# Side-chain changes in a nanobody directed at a Bacillota peptidase A2 domain-containing protein

Target sequence: MNIHMEDGLPIVSVSLGYKGRILILNNVLLDTGCSNTIFDTDEVEEVGLIIDRKNGRPTRMYGVGGESELCFEQTIRDLEIDNFLLDSFQLQLGITKETYGFNGILGIDFMIKSGLVIDLKEKTAYRK

Starting nanobody (VHH) sequence: QVQLVESGGGLVQPGGSLRLSCAASGFTFSTYIMGWFRQDPGKEREFVAALSGNGGTAAYADSVKGRFTISRDNAKNTLYLQMNNPKPEDTAVYYCARQRSRTFVSSADEYDYWGQGTQVTVSS

Modelled complex:
């Protein structure tokens, strides 16, 4: 992934694969201070990532500057983020574009699971 | 007038390698998601790969993951497909395409301009 600095924040694009559909999601914040990955529900609905009102649960996700976002957390099976397949993943969905101006946040959960290496000097992120 | 011109196709042995190129003109190349598709005679075009405008994010069809690599050189307005370890089922006409607007990349309907194609034949 190439990192673009926007107002001092690291912004990336990611590929998302789900149910045989693939999109490239731009304007995603790369945030080591965020425990959980969240995507903007309007931006990802095309691949079928929608809030599960039956089995999802409301929660709060805390991000840059200590602000929080009310979102829904649900287990997603066979989600692919940046060509890395997640058999089972606790994904959060919320209105991050309206609230923070990002289409999503890649959090520590994905970074650990994928083995992501962040090179801030070269402005790249890659998997080992 | 948007133009996309593929080159680099030909005959390749299984397990070999081949690199396809797509020369782009008539638009601001670096701002567009670009894709590769392929088509067998009598079948619909199949998604192969897509790449973000800055070249930092790639998406691949499952059938080519780990074997094919999409890349671009924005200074040369050129898109590439590196085909490693090709298989007979990779035999097809390969098309370069410009994505219409946005996020969904795996459907041919989301691409507004197409090259004329380059034939790749993997010997059996």
């Amino acid at each position: 992934m190439n990192i673009h600095m926007e107002d001092g924040l690291p912004i990336v694009s990611v590929s998302l694969g789900y149910k045989g559909r693939i999109l490239i999601l731009n304007n995603v914040l790369l945030d080591t201070g965020c425990s959980n990955t969240i995507f903007d529900t309007d931006e990802v609905e095309e691949v079928g990532l929608i809030i599960d009102r039956k089995n999802g649960r409301p929660t709060r996700m805390y991000g840059v500057g200590g602000e929080s976002e009310l979102c829904f957390e649900q287990t997603i099976r066979d989600l692919e983020i940046d060509n890395f397949l997640l058999d089972s993943f606790q994904l959060q969905l919320g209105i991050t574009k309206e609230t923070y101006g990002f289409n999503g946040i890649l959090g520590i959960d994905f970074m650990i699971k994928s083995g992501l290496v962040i090179d801030l000097k070269e402005k790249t992120a890659y998997r080992k | 007038q948007v133009q996309l011109v593929e080159s680099g196709g030909g005959l390749v042995q299984p397990g070999g390698s081949l690199r396809l190129s797509c020369a782009a003109s008539g638009f601001t190349f670096s701002t567009y998601i670009m894709g590769w598709f392929r088509q067998d005679p009598g079948k619909e075009r199949e998604f192969v790969a897509a790449l973000s405008g800055n070249g930092g994010t790639a998406a691949y069809a499952d059938s080519v993951k780990g074997r094919f690599t999409i890349s671009r050189d924005n200074a040369k307005n050129t898109l590439y497909l590196q085909m490693n370890n090709p298989k007979p089922e990779d035999t097809a006409v390969y098309y370069c395409a410009r994505q219409r607007s946005r996020t969904f990349v795996s459907s041919a309907d989301e691409y507004d301009y197409w090259g004329q194609g380059t034939q790749v034949t993997v010997s059996s």

The starting binder met the target strands bearing Val14–Ser15 and Arg21–Ile24. CDR3 paired backbone to backbone with target Ile22 and Ile24, CDR2 hydrogen-bonded to target Ser13 and Asn83, and framework Lys65 formed a salt bridge with target Glu80.

All structures and binding outcomes were computed, not measured. Each design was built on, and compared with, the current lead, initially the starting sequence. Numbering runs sequentially along each chain rather than following an antibody scheme, and all changed residues belong to the binder.

## Design 1: N54D

Asn54 in CDR2 only grazed target Asn2. Carrying N54D, the binder was predicted to interact far more strongly, and this design became the current lead. Asp54 hydrogen-bonded to target Asn2 and His4, while binder Gly56 gained a backbone hydrogen bond with target Met1. The carboxylate, a good acceptor, probably anchored CDR2 to the target's N-terminus.

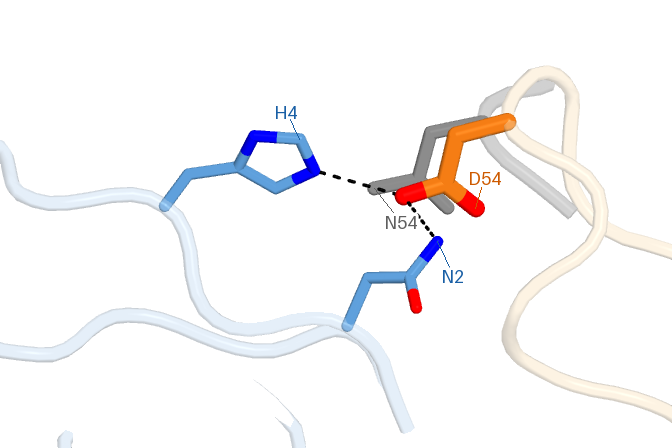
N54D beside target Asn2 and His4, with the old side chain in gray, the new one in orange and target residues in blue. These views use one predicted model apiece and draw its polar contacts as dashes; the text goes by what most predictions agree on, which may be fewer bonds.

## Design 2: S106I

Ser106 in CDR3 lay against target Ile22 and bonded to its backbone through both main chain and hydroxyl. When introduced, S106I severely impaired predicted binding and was discarded. No reliable complex was obtained, so contacts could not be assigned. Isoleucine cannot replace the hydroxyl's hydrogen bond, which may explain the loss.

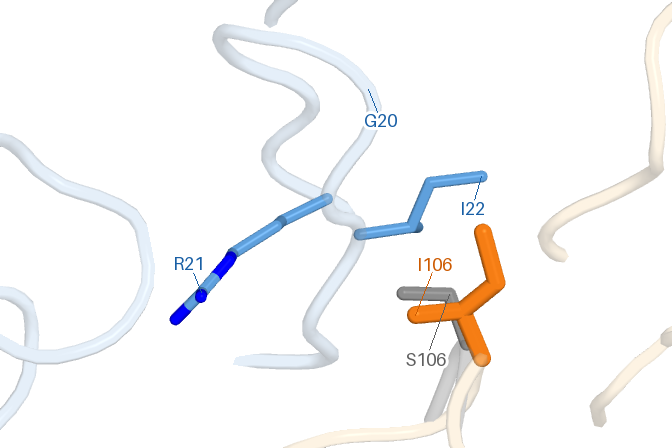
S106I with target Gly20, Arg21 and Ile22.

## Design 3: S52D and S106T

Ser52 in CDR2 brushed target Ile24, and Ser106 bonded to target Ile22. Incorporating S52D and S106T left predicted affinity about the same, and the lead was retained. Asp52 remained peripheral. Thr106 contacted target Arg21 and Ile22 and kept a side-chain bond to the Ile22 backbone, suggesting that its hydroxyl could stand in for that of serine.

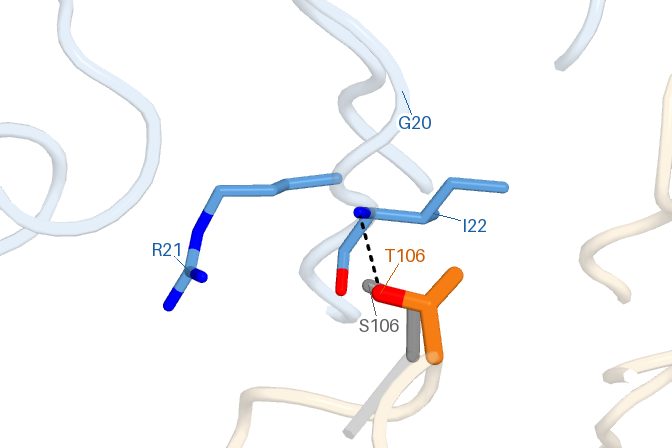
S106T with target Gly20, Arg21 and Ile22.

## Design 4: D54L

Asp54 hydrogen-bonded to target Asn2 and His4. With D54L, the modelled interaction was far weaker than that of the lead, which kept aspartate. The binder could not be placed with confidence. Leucine is of broadly similar shape but nonpolar, so hydrogen bonding probably mattered more here than filling space.

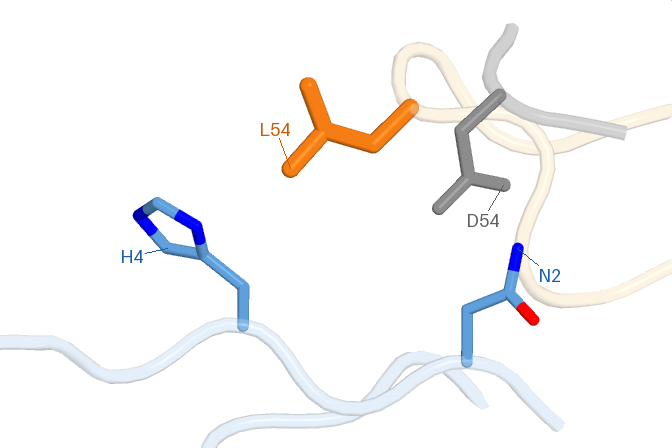
D54L with target Asn2 and His4.

## Design 5: F104I and S106N

In CDR3, Phe104 rested against target Arg21, Ile22 and Val47, and Ser106 bonded to target Ile22. Together, F104I and S106N improved predicted binding, and both were carried forward. Ile104 contacted target Arg21, Glu46 and Val47, while Asn106 bonded to the backbones of both Gly20 and Ile22. Binder Glu110 also came near the like-charged target Glu46. Better aliphatic packing or the amide's longer reach could have helped, but the two were not separated.

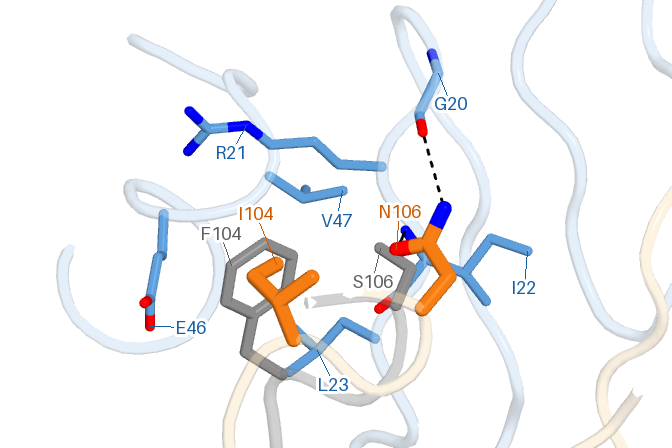
F104I and S106N with target Gly20 to Leu23, Glu46 and Val47.

## Design 6: N106D

Asn106 bonded to the backbone at target Gly20 and Ile22. N106D sharply reduced predicted affinity and was not kept. Asp106 retained the Ile22 bond but lost that to Gly20. Aspartate has nearly the same shape as asparagine, so the likely causes were the missing side-chain donor and a negative charge placed near backbone carbonyls.

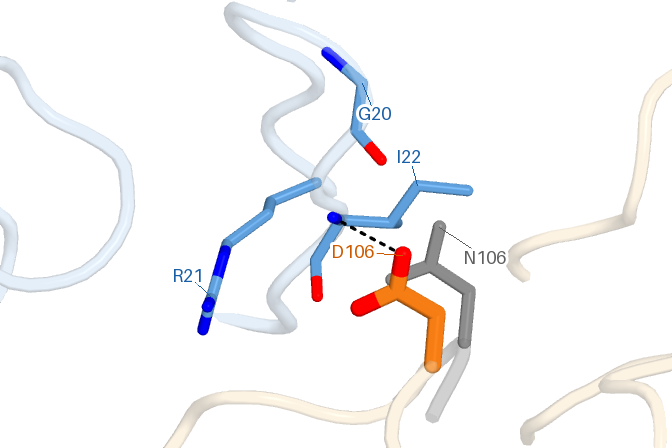
N106D with target Gly20, Arg21 and Ile22.

## Design 7: S52N

Ser52 made only marginal contact with target Ile24. Carrying S52N, the binder roughly matched the lead in computed binding, and serine was retained. Asn52 sat more closely against Ile24 but added no hydrogen bond to the target. A polar amide presumably gained little from that hydrocarbon surface.

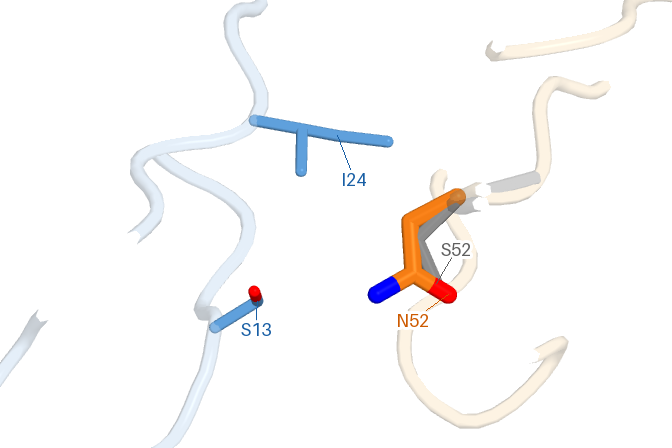
S52N with target Ser13 and Ile24.

## Design 8: T57N and V105I

Thr57 in CDR2 bonded to the target Ser13 backbone and covered Ser13 to Ser15. Val105 in CDR3 paired with the target Ile22 backbone and contacted Ile22 and Ile24. T57N with V105I had no appreciable effect on predicted binding, and neither was adopted. Asn57 kept the Ser13 bond but lost contact with Val14 and Ser15, while Ile105 reproduced valine's contacts. The preserved hydrogen bonds may explain the tolerance, although opposing effects could have cancelled.

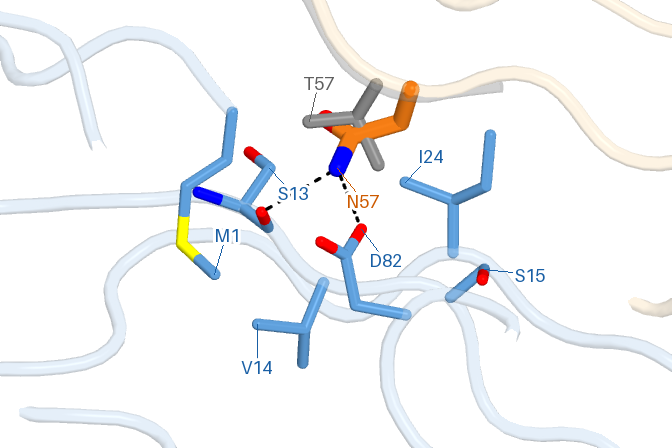
T57N with target Met1, Ser13 to Ser15, Ile24 and Asp82.

## Design 9: S52P and I104Y

Ser52 lay at the edge of target Ile24, and Ile104 touched target Arg21, Glu46 and Val47. Incorporating S52P and I104Y greatly lowered predicted affinity, leaving the lead unchanged. Pro52 contacted Ile24, but Tyr104 lost Val47. In CDR2, Asp54 lost its hold on target His4, and Thr57 no longer rested against target Ser13. Proline may have distorted that loop, or tyrosine may have fitted poorly.

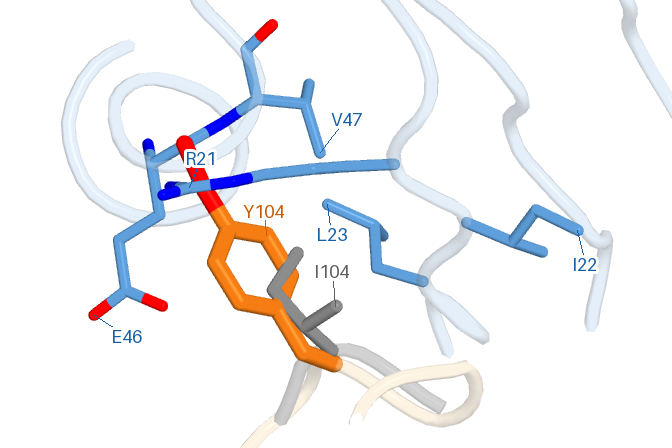
I104Y with target Arg21 to Leu23, Glu46 and Val47.

## Design 10: A58G and I104L

Ala58 in CDR2 bonded through its backbone to target Asn83, and Ile104 lay against target Arg21, Glu46 and Val47. With A58G and I104L, the predicted interaction was stronger, and this design became the current lead. Both positions kept the same partners, so the contacts did not explain the gain. Glycine's flexibility or leucine's different branching might have eased the fit, but neither was tested alone.

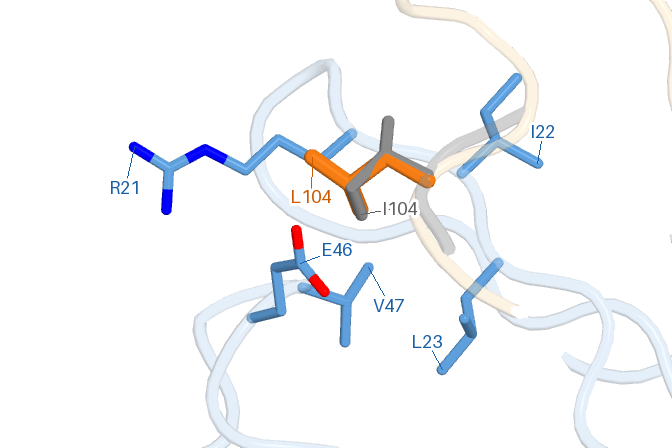
I104L with target Arg21 to Leu23, Glu46 and Val47.

## Design 11: G55D and R102S

Gly55 in CDR2 skimmed target Asn2, while Arg102 in CDR3 lay against target Asn26 and hydrogen-bonded to it. Introducing G55D and R102S impaired predicted binding, and both were dropped. Asp55 gained a backbone bond to Asn2, but Ser102 made no lasting target contact. Serine was probably too short to reach Asn26, although a second carboxylate beside binder Asp54 may also have been costly.

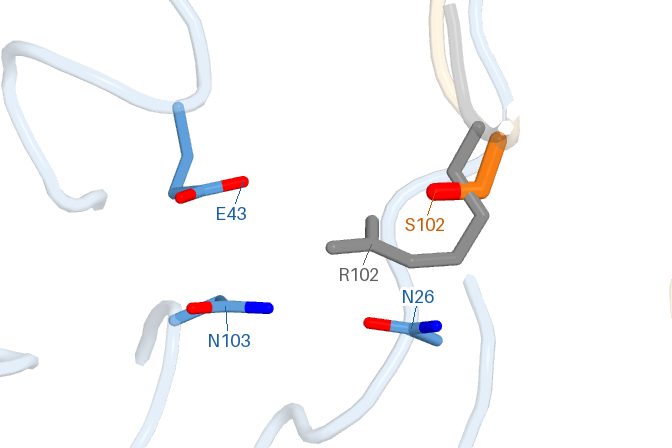
R102S with target Asn26, Glu43 and Asn103.

## Design 12: I33F and L51F

Ile33 in CDR1 rested on target Ile24, which Leu51 in CDR2 scarcely reached. I33F with L51F reduced predicted affinity substantially, and the lead stood. Both phenylalanines kept much the same relation to Ile24, but binder Asp54 lost its bonds to target Asn2 and His4. One or both rings may have displaced CDR2, an indirect cost of added bulk.

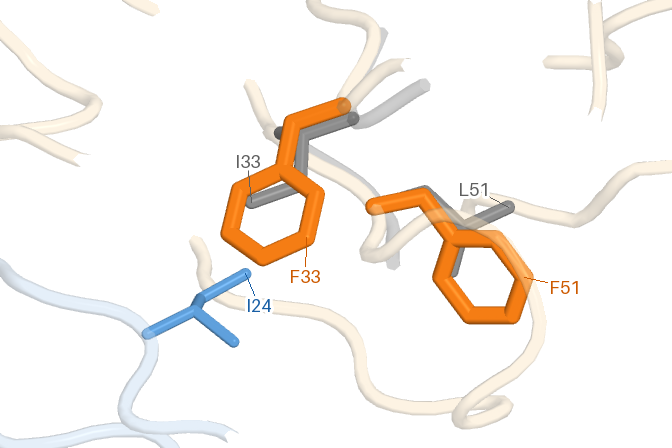
I33F and L51F with target Ile24.

## Design 13: A59S

Ala59, at the end of CDR2, lightly touched target Ser15, Ile22 and Asn83. Carrying A59S, the binder formed a weaker predicted interaction, so alanine was kept. Ser59 gained a hydrogen bond to Ser15, and the contacts alone did not account for the loss. The new bond may not have repaid the cost of stripping water from the hydroxyl.

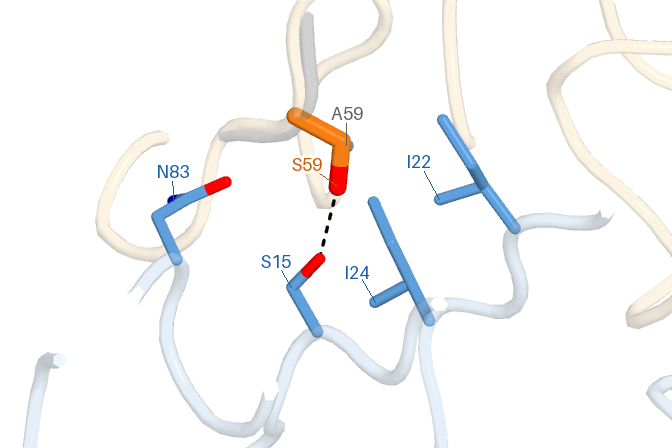
A59S with target Ser15, Ile22, Ile24 and Asn83.

## Design 14: L51K and D54K

Leu51 was marginal to target Ile24, whereas Asp54 bonded to target Asn2 and His4. Together, L51K and D54K impaired predicted binding and were rejected. Lys51 stayed marginal, and Lys54 only grazed target Ser13 and Asn26. Binder Gly56 and Thr57 lost their bonds to target Met1 and Ser13, while binder Ser52 and Thr57 found new ones to target Asn26 and Asp82. CDR2 had apparently shifted without its aspartate anchor, though Lys51 may have contributed.

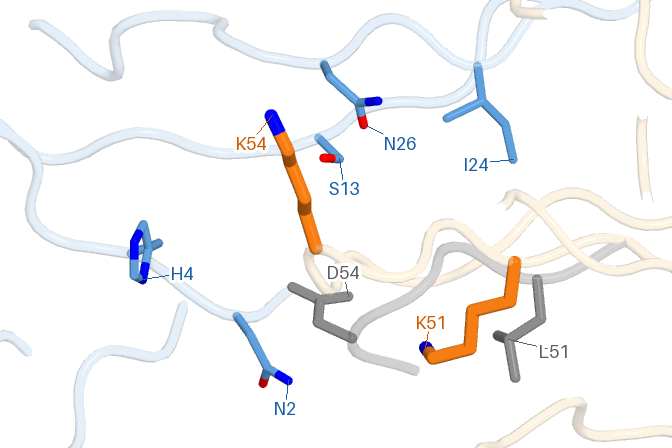
D54K and L51K with target Asn2, His4, Ser13, Ile24 and Asn26.

## Design 15: I33Y and E110H

Ile33 contacted target Ile24, and Glu110 in CDR3 lay near the like-charged target Glu46. Incorporating I33Y and E110H reduced predicted affinity, and neither was retained. Tyr33 still met Ile24 and His110 made little contact with Glu46, but binder Asp54 lost its backbone bond to target Asn2. Any relief of repulsion was apparently outweighed, perhaps because a ring at position 33 disturbed CDR2.

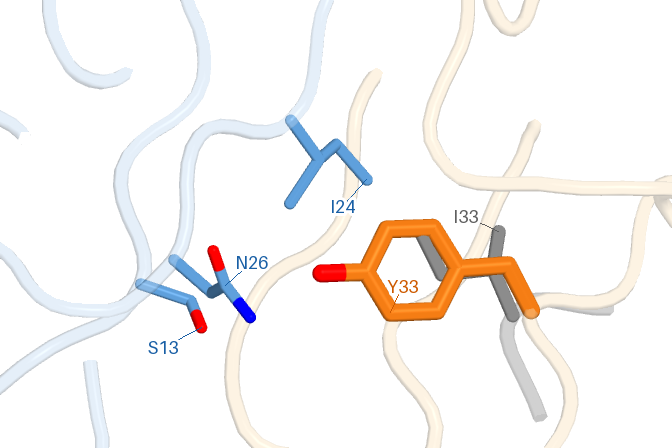
I33Y with target Ser13, Ile24 and Asn26.

## Final design and requirements of the site

Design 10 was the best overall. It carried N54D, A58G, F104L and S106N, and its predicted binding was far stronger than that of the starting nanobody, with a confidently modelled interface.

Final sequence: QVQLVESGGGLVQPGGSLRLSCAASGFTFSTYIMGWFRQDPGKEREFVAALSGDGGTGAYADSVKGRFTISRDNAKNTLYLQMNNPKPEDTAVYYCARQRSRTLVNSADEYDYWGQGTQVTVSS

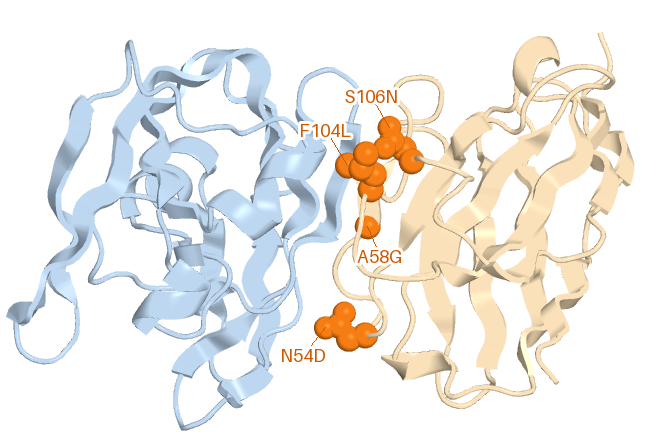
The final complex, with the target in pale blue, the binder in pale orange and side chains that differ from the start as orange spheres.

The predictions favored a binder with two polar anchors. In CDR2, Asp54 engaged target Asn2 and His4, supported by bonds from binder Gly56, Thr57 and Gly58 to target Met1, Ser13 and Asn83. In CDR3, position 106 suited a neutral hydrogen-bond donor facing the target backbone at Gly20 and Ile22, with asparagine in the best design.

Aliphatic side chains supplied much of the packing, with binder Ile33 and Val105 at target Ile24 and Ile22, and binder Leu104 at target Arg21, Glu46 and Val47. Binder Arg102 reached target Asn26, framework Phe47 met target Ile22, and framework Lys65 paired with target Glu80.

The predictions argued most clearly against leucine at binder position 54, isoleucine or aspartate at 106, and serine at 59. Paired changes also cast doubt on aromatic rings at 33, 51 and 104, proline at 52, lysine at 51 or 54, aspartate at 55 and a short side chain at 102, without isolating any of them.